How do you cover a β-sheet whose exposed aromatic and aliphatic side chains lie among charged ones, next to a strand with backbone groups available for hydrogen bonding? That is the problem posed by this site on a DUF2190 family protein from the TACK group. Nothing here has been assayed: the structures and all effects on binding come from a model.

Target: MPVVTVKHTFILNRVKGRNMLFIWADAEVADGENIYARDLGLKTIYDAEVHSNDANINASGTVIRPGSYDNYITVYGSDVSGTVAVAAGSFSAIVKAIGI

Starting 66-residue minibinder: MSDGVRRLGYELKDGQPVIYVEPENEEAYEVVFKIIREISDEVENPDVSAEELMELLEEKLEELEQ

The binder lays its second strand along target residues Thr9 to Asn13 and its first helix across the sheet. Each mutant makes two edits to the incumbent, the best binder so far.

## Mutant 1

Note on Glu26→Lys and Arg37→Ile: predicted binding stays put. Lys26 gives up the salt bridge to the target's Arg14, while Ile37, like the arginine, only grazes the target's Phe22. The strand contacts shift, perhaps compensating. The starting design remains the incumbent.

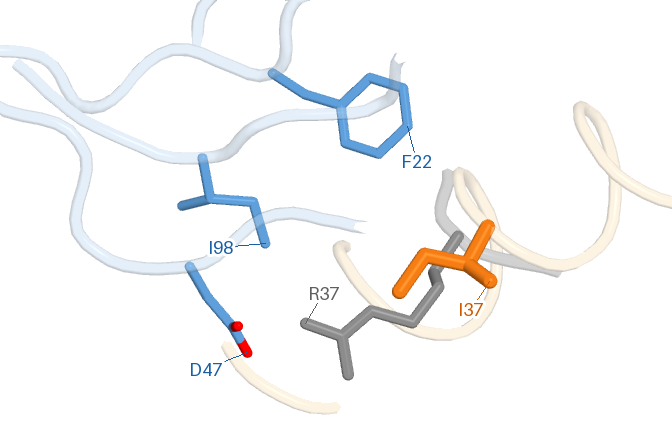
Arg37→Ile beside target Phe22, Asp47 and Ile98, with the old side chain gray, the new one orange and target residues blue. The close-ups each come from a single predicted structure, whose polar contacts are dashed; the text goes by what most predictions agree on, which may be fewer bonds.

## Mutant 2

With Tyr29→Trp and Ile36→Val, the modelled binder appears to bind less tightly. Trp29 keeps the packing on target Leu12, Arg14 and Met20 and adds a hydrogen bond to Leu12's backbone. The shorter Val36 no longer reaches Leu12, which may outweigh that gain. Both edits are dropped.

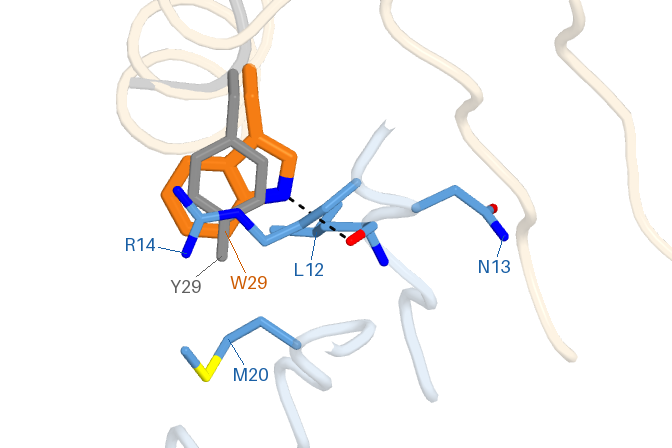
Tyr29→Trp with target Leu12, Asn13, Arg14 and Met20.

## Mutant 3

As long as Arg37→Gly and Leu53→Phe are included, the binder is predicted to underperform the incumbent badly. No reliable complex emerges. Glycine could weaken the first helix, or phenylalanine could crowd the space where Leu53 meets target His8, Phe10 and Trp24.

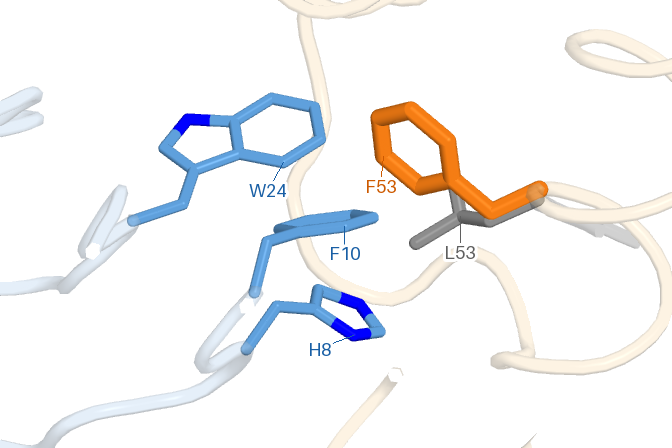
Leu53→Phe with target His8, Phe10 and Trp24.

## Mutant 4

Note on Ser40→Thr and Ala50→Lys: predicted binding goes up. Thr40 keeps serine's packing on target Phe22, Trp24 and Lys96, and its side-chain hydrogen bond to Lys96, though the backbone one goes. Its extra methyl plausibly suits the aromatic surroundings. Lys50 merely brushes target Lys7 and His8, but neither edit can be credited alone. Both carry forward.

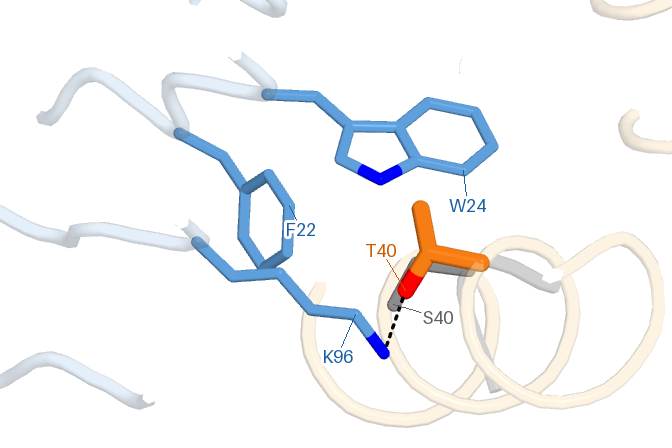
Ser40→Thr with target Phe22, Trp24 and Lys96.

## Mutant 5

With Glu11→Arg and Ile19→Tyr, the binder appears to bind less tightly in the model. Arg11 makes no lasting contact. Tyr19 preserves the strand pairing and the packing on target Phe10, and adds a hydrogen bond to His8. Farther along, binder Tyr20 and Pro23 leave target Asn13, so the larger ring may disturb the strand's seating.

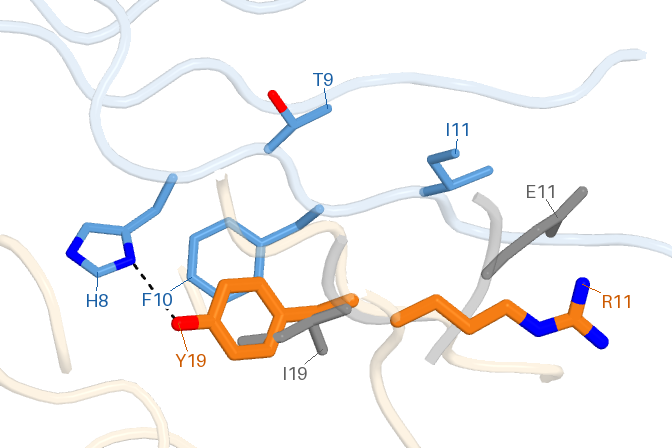
Ile19→Tyr and Glu11→Arg with target His8, Thr9, Phe10 and Ile11.

## Mutant 6

Carrying Glu26→Lys and Val32→Lys, the binder is expected to fall far behind the incumbent. The salt bridge to target Arg14 goes, and binder Val21 loses its backbone bonds to target Ile11 and Asn13. Since Lys26 is tolerated in mutant 1, suspicion falls on Lys32, which puts a charge beside the target's greasy Leu12, despite hydrogen bonding to its backbone.

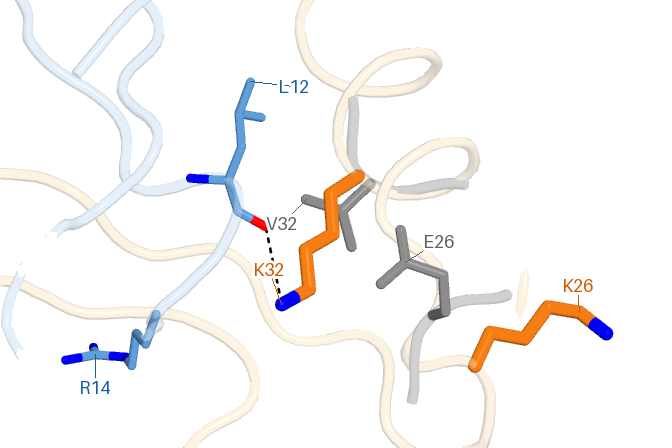
Val32→Lys and Glu26→Lys with target Leu12 and Arg14.

## Mutant 7

Note on Tyr29→Phe and Arg37→Tyr: computed binding goes up. Phe29 covers target Leu12, Arg14 and Met20 as tyrosine did, so the hydroxyl looks dispensable. Position 37 trades the incumbent's salt bridge with target Glu49 for packing on Phe22, Glu49 and Lys96, a mixed patch that plausibly suits a ring with a polar tip. This becomes the incumbent.

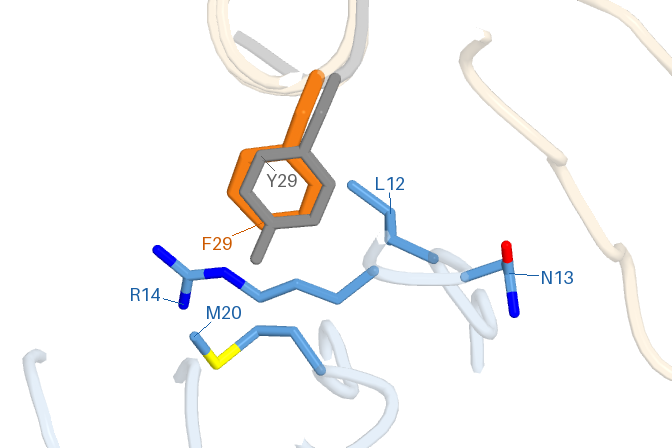
Tyr29→Phe with target Leu12, Asn13, Arg14 and Met20.

## Mutant 8

With Ile19→Val and Asn45→Asp, the modelled binder appears to bind far less tightly. Val19 still pairs with the target strand and touches Phe10, though with less side chain to bury. Asp45 lands near the target's Asp26, where like charges may repel. Neither edit is kept.

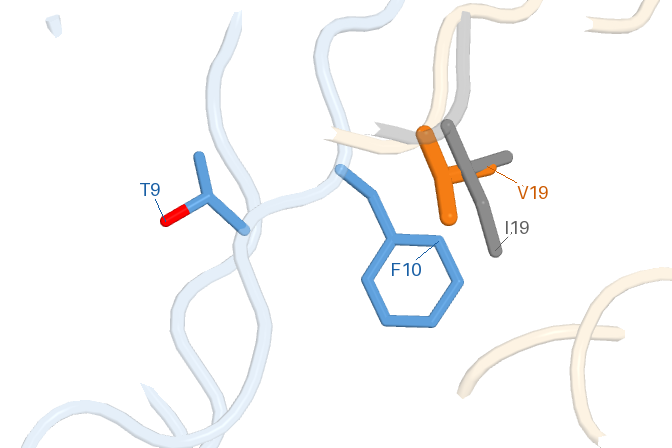
Ile19→Val with target Thr9 and Phe10.

## Mutant 9

As long as Ile19→Lys and Ile36→Val are included, the binder is predicted to trail the incumbent by a wide margin. The model cannot place it with confidence. Both isoleucines rest on target Phe10, so charging one and shortening the other probably undermines a shared hydrophobic cluster.

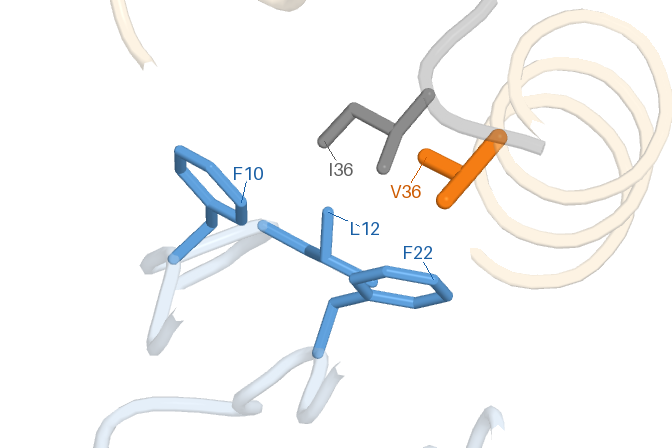
Ile36→Val with target Phe10, Leu12 and Phe22.

## Mutant 10

Note on Val21→Ser and Glu44→Tyr: predicted binding drops sharply. Tyr44 finds new contacts with target His51, Ser52 and Ile94, but Ser21 loses the backbone bonds to Ile11 and Asn13. Serine favors strands less than valine does, so the pairing may be fraying.

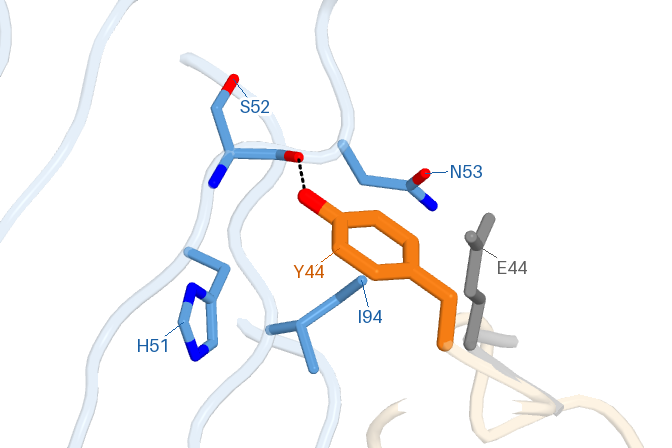
Glu44→Tyr with target His51, Ser52, Asn53 and Ile94.

## Mutant 11

With Thr40→Val and Asn45→Phe, the binder appears to bind much less tightly in the model. Phe45 settles on target Ile94. Val40 has nearly threonine's shape and still packs on target Trp24 and Lys96, but it swaps Phe22 for Phe10 and cannot hydrogen bond to Lys96. The missing hydroxyl is a likely cost.

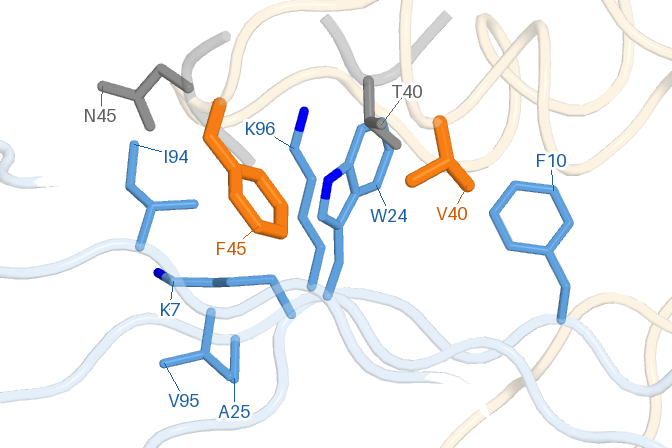
Thr40→Val and Asn45→Phe with target Phe10, Trp24, Ile94 and Lys96.

## Mutant 12

Given Tyr20→Phe and Glu24→Ser, the binder is expected to track the incumbent closely. Either ring at 20 lies against target Ile11 and Asn13, and either residue at 24 only skims Val15. The incumbent stays.

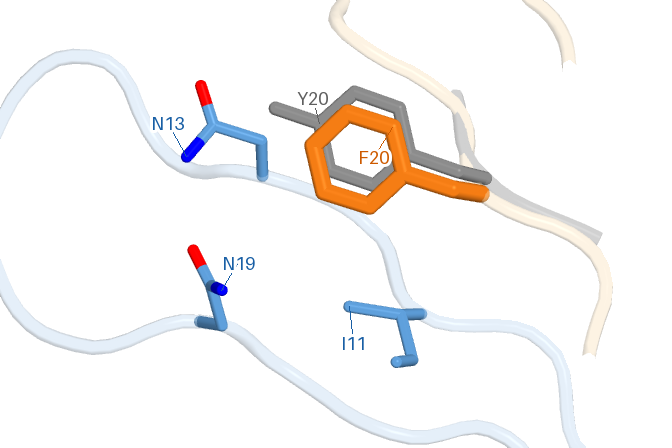
Tyr20→Phe with target Ile11, Asn13 and Asn19.

## Mutant 13

Note on Tyr37→Phe and Thr40→Gln: computed binding goes down steeply. Phe37 keeps target Phe22 but leaves Glu49 and Lys96 for Ile98. Gln40 retains the hydrogen bond to Lys96 without the aromatic packing, and binder Asp41 loses its salt bridge to that lysine. A hydrogen bond alone seems insufficient here.

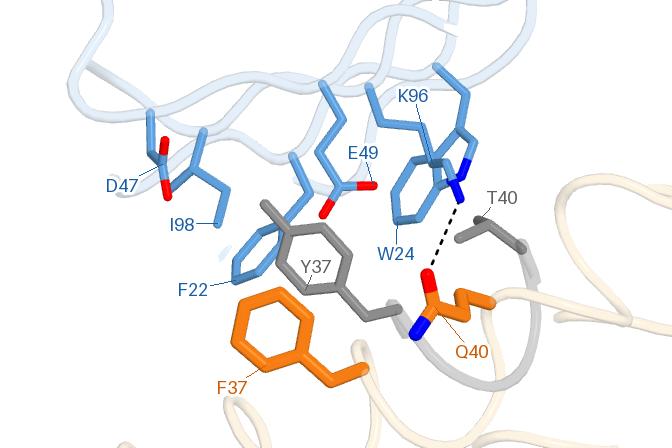
Tyr37→Phe and Thr40→Gln with target Phe22, Trp24, Glu49, Lys96 and Ile98.

## Mutant 14

With Phe33→Leu and Asn45→Asp, the modelled binder appears to bind more tightly. Leu33 keeps target Ile98 and releases Leu12, which binder Val21 now touches, while binder Val48 gains target Trp24. The smaller side chain may let the surfaces settle together. Asp45 now avoids the target's Asp26, and its presence in a gain makes Val19 the likelier liability in mutant 8. Both edits join the incumbent.

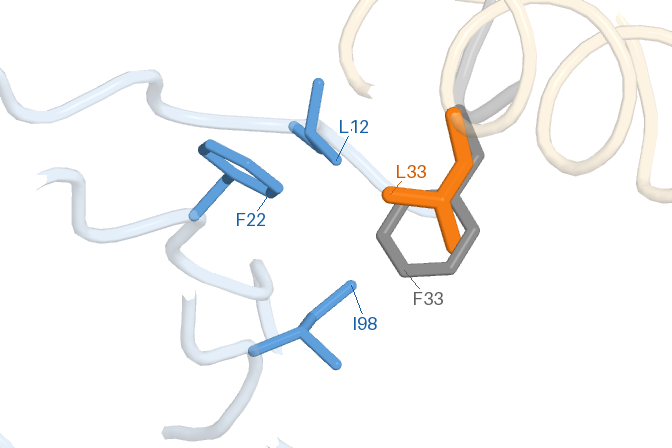
Phe33→Leu with target Leu12, Phe22 and Ile98.

## Mutant 15

As long as Tyr10→Leu and Glu44→Gly are included, the binder is predicted to underperform the incumbent. Position 10 has no stable target contact, and 44 hardly reaches target Trp24 and Ile94 either way. Binder Lys13 slips off target Thr9, but the contacts otherwise explain little.

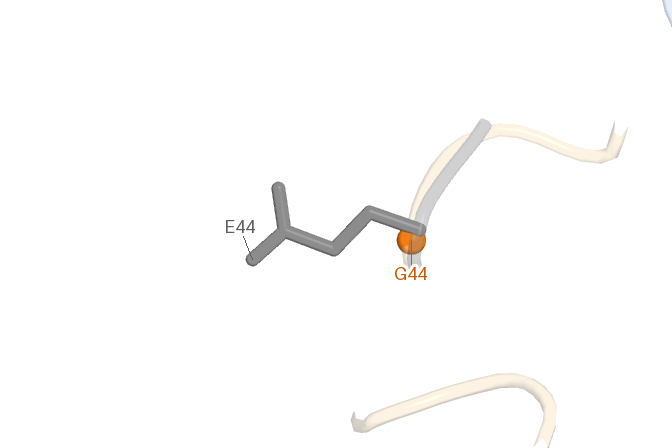
Glu44→Gly, with no target residue near enough to draw.

## Mutant 16

Note on Phe29→Asp and Pro46→Tyr: predicted binding falls a long way. Asp29 takes over binder Glu26's salt bridge to target Arg14 but abandons Leu12 and Met20. Tyr46 loses proline's packing on target Lys7, Trp24 and Ile94, and the backbone bond to His8. One relocated salt bridge probably cannot repay so much lost packing.

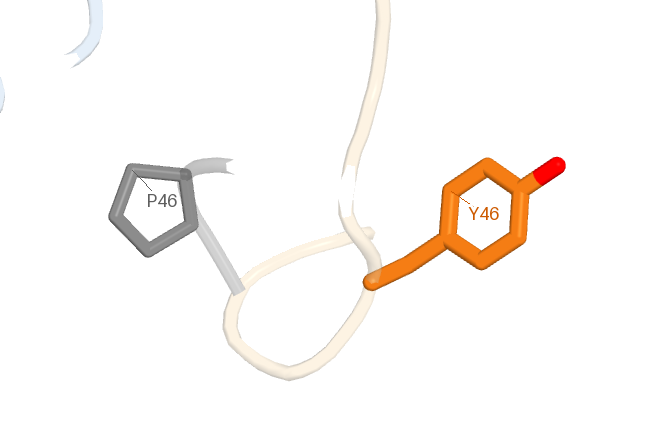
Pro46→Tyr, with the old binder laid onto the new pose and no target residue near enough to draw.

## Mutant 17

With Glu44→Gly and Lys50→Ala, the binder appears to bind far less tightly in the model. Both positions remain peripheral, yet binder Lys13, Tyr20 and Val21 lose packing on target Thr9, Ile11 and Leu12, respectively. Gly44 also features in mutant 15, so a looser loop is one possible cause.

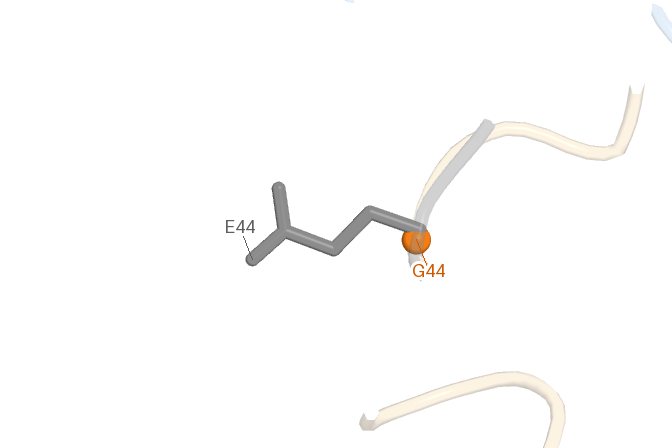
Glu44→Gly, with no target residue within drawing range.

## Mutant 18

Carrying Val31→Ile and Met54→Leu, the binder is expected to lag well behind the incumbent. Neither position holds a contact with the target, before or after. Binder Pro23 leaves target Asn13 as Tyr20 gains a hydrogen bond to it, which hardly explains so large a loss.

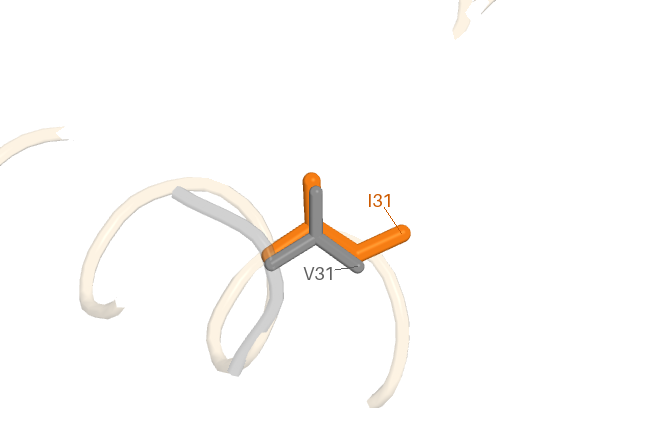
Val31→Ile, with no target residue close enough to show.

## What the target wants

The best design is mutant 14, carrying Tyr29→Phe, Phe33→Leu, Arg37→Tyr, Ser40→Thr, Asn45→Asp and Ala50→Lys. It is predicted to bind far better than the start, with a confidently modelled interface.

Final sequence: MSDGVRRLGYELKDGQPVIYVEPENEEAFEVVLKIIYEITDEVEDPDVSKEELMELLEEKLEELEQ

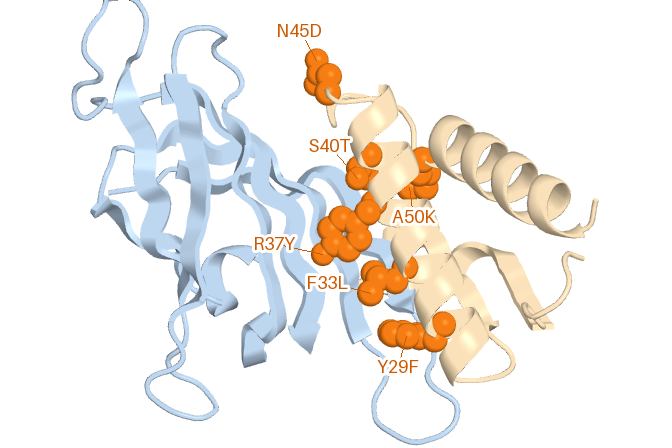
The final complex, with the target pale blue, the binder pale orange and side chains that differ from the start as orange spheres.

Because the edits come in pairs, single-position preferences are inferences. The predictions favor a binder strand paired with target Ile11 and Asn13, held by Ile19 and Val21, with an aromatic ring at 20. Over the target's Phe10, Leu12, Met20, Phe22 and Ile98, they favor fitted hydrophobic side chains: Phe29, Leu33 and Ile36. Where the target's aromatics meet its Glu49 and Lys96, they favor residues that combine packing with a hydroxyl, Tyr37 and Thr40, backed by the salt bridge from binder Asp41. Binder Pro46, Val48 and Leu53 complete the cover around target His8 and Trp24.

The predictions argue against charges at binder positions 19, 29 and 32, shortening Ile19 or Ile36, serine at 21 and glycine at 37 or 44. They also give little reason to trade established packing for an extra polar contact, or to assume that positions away from the target are free to change.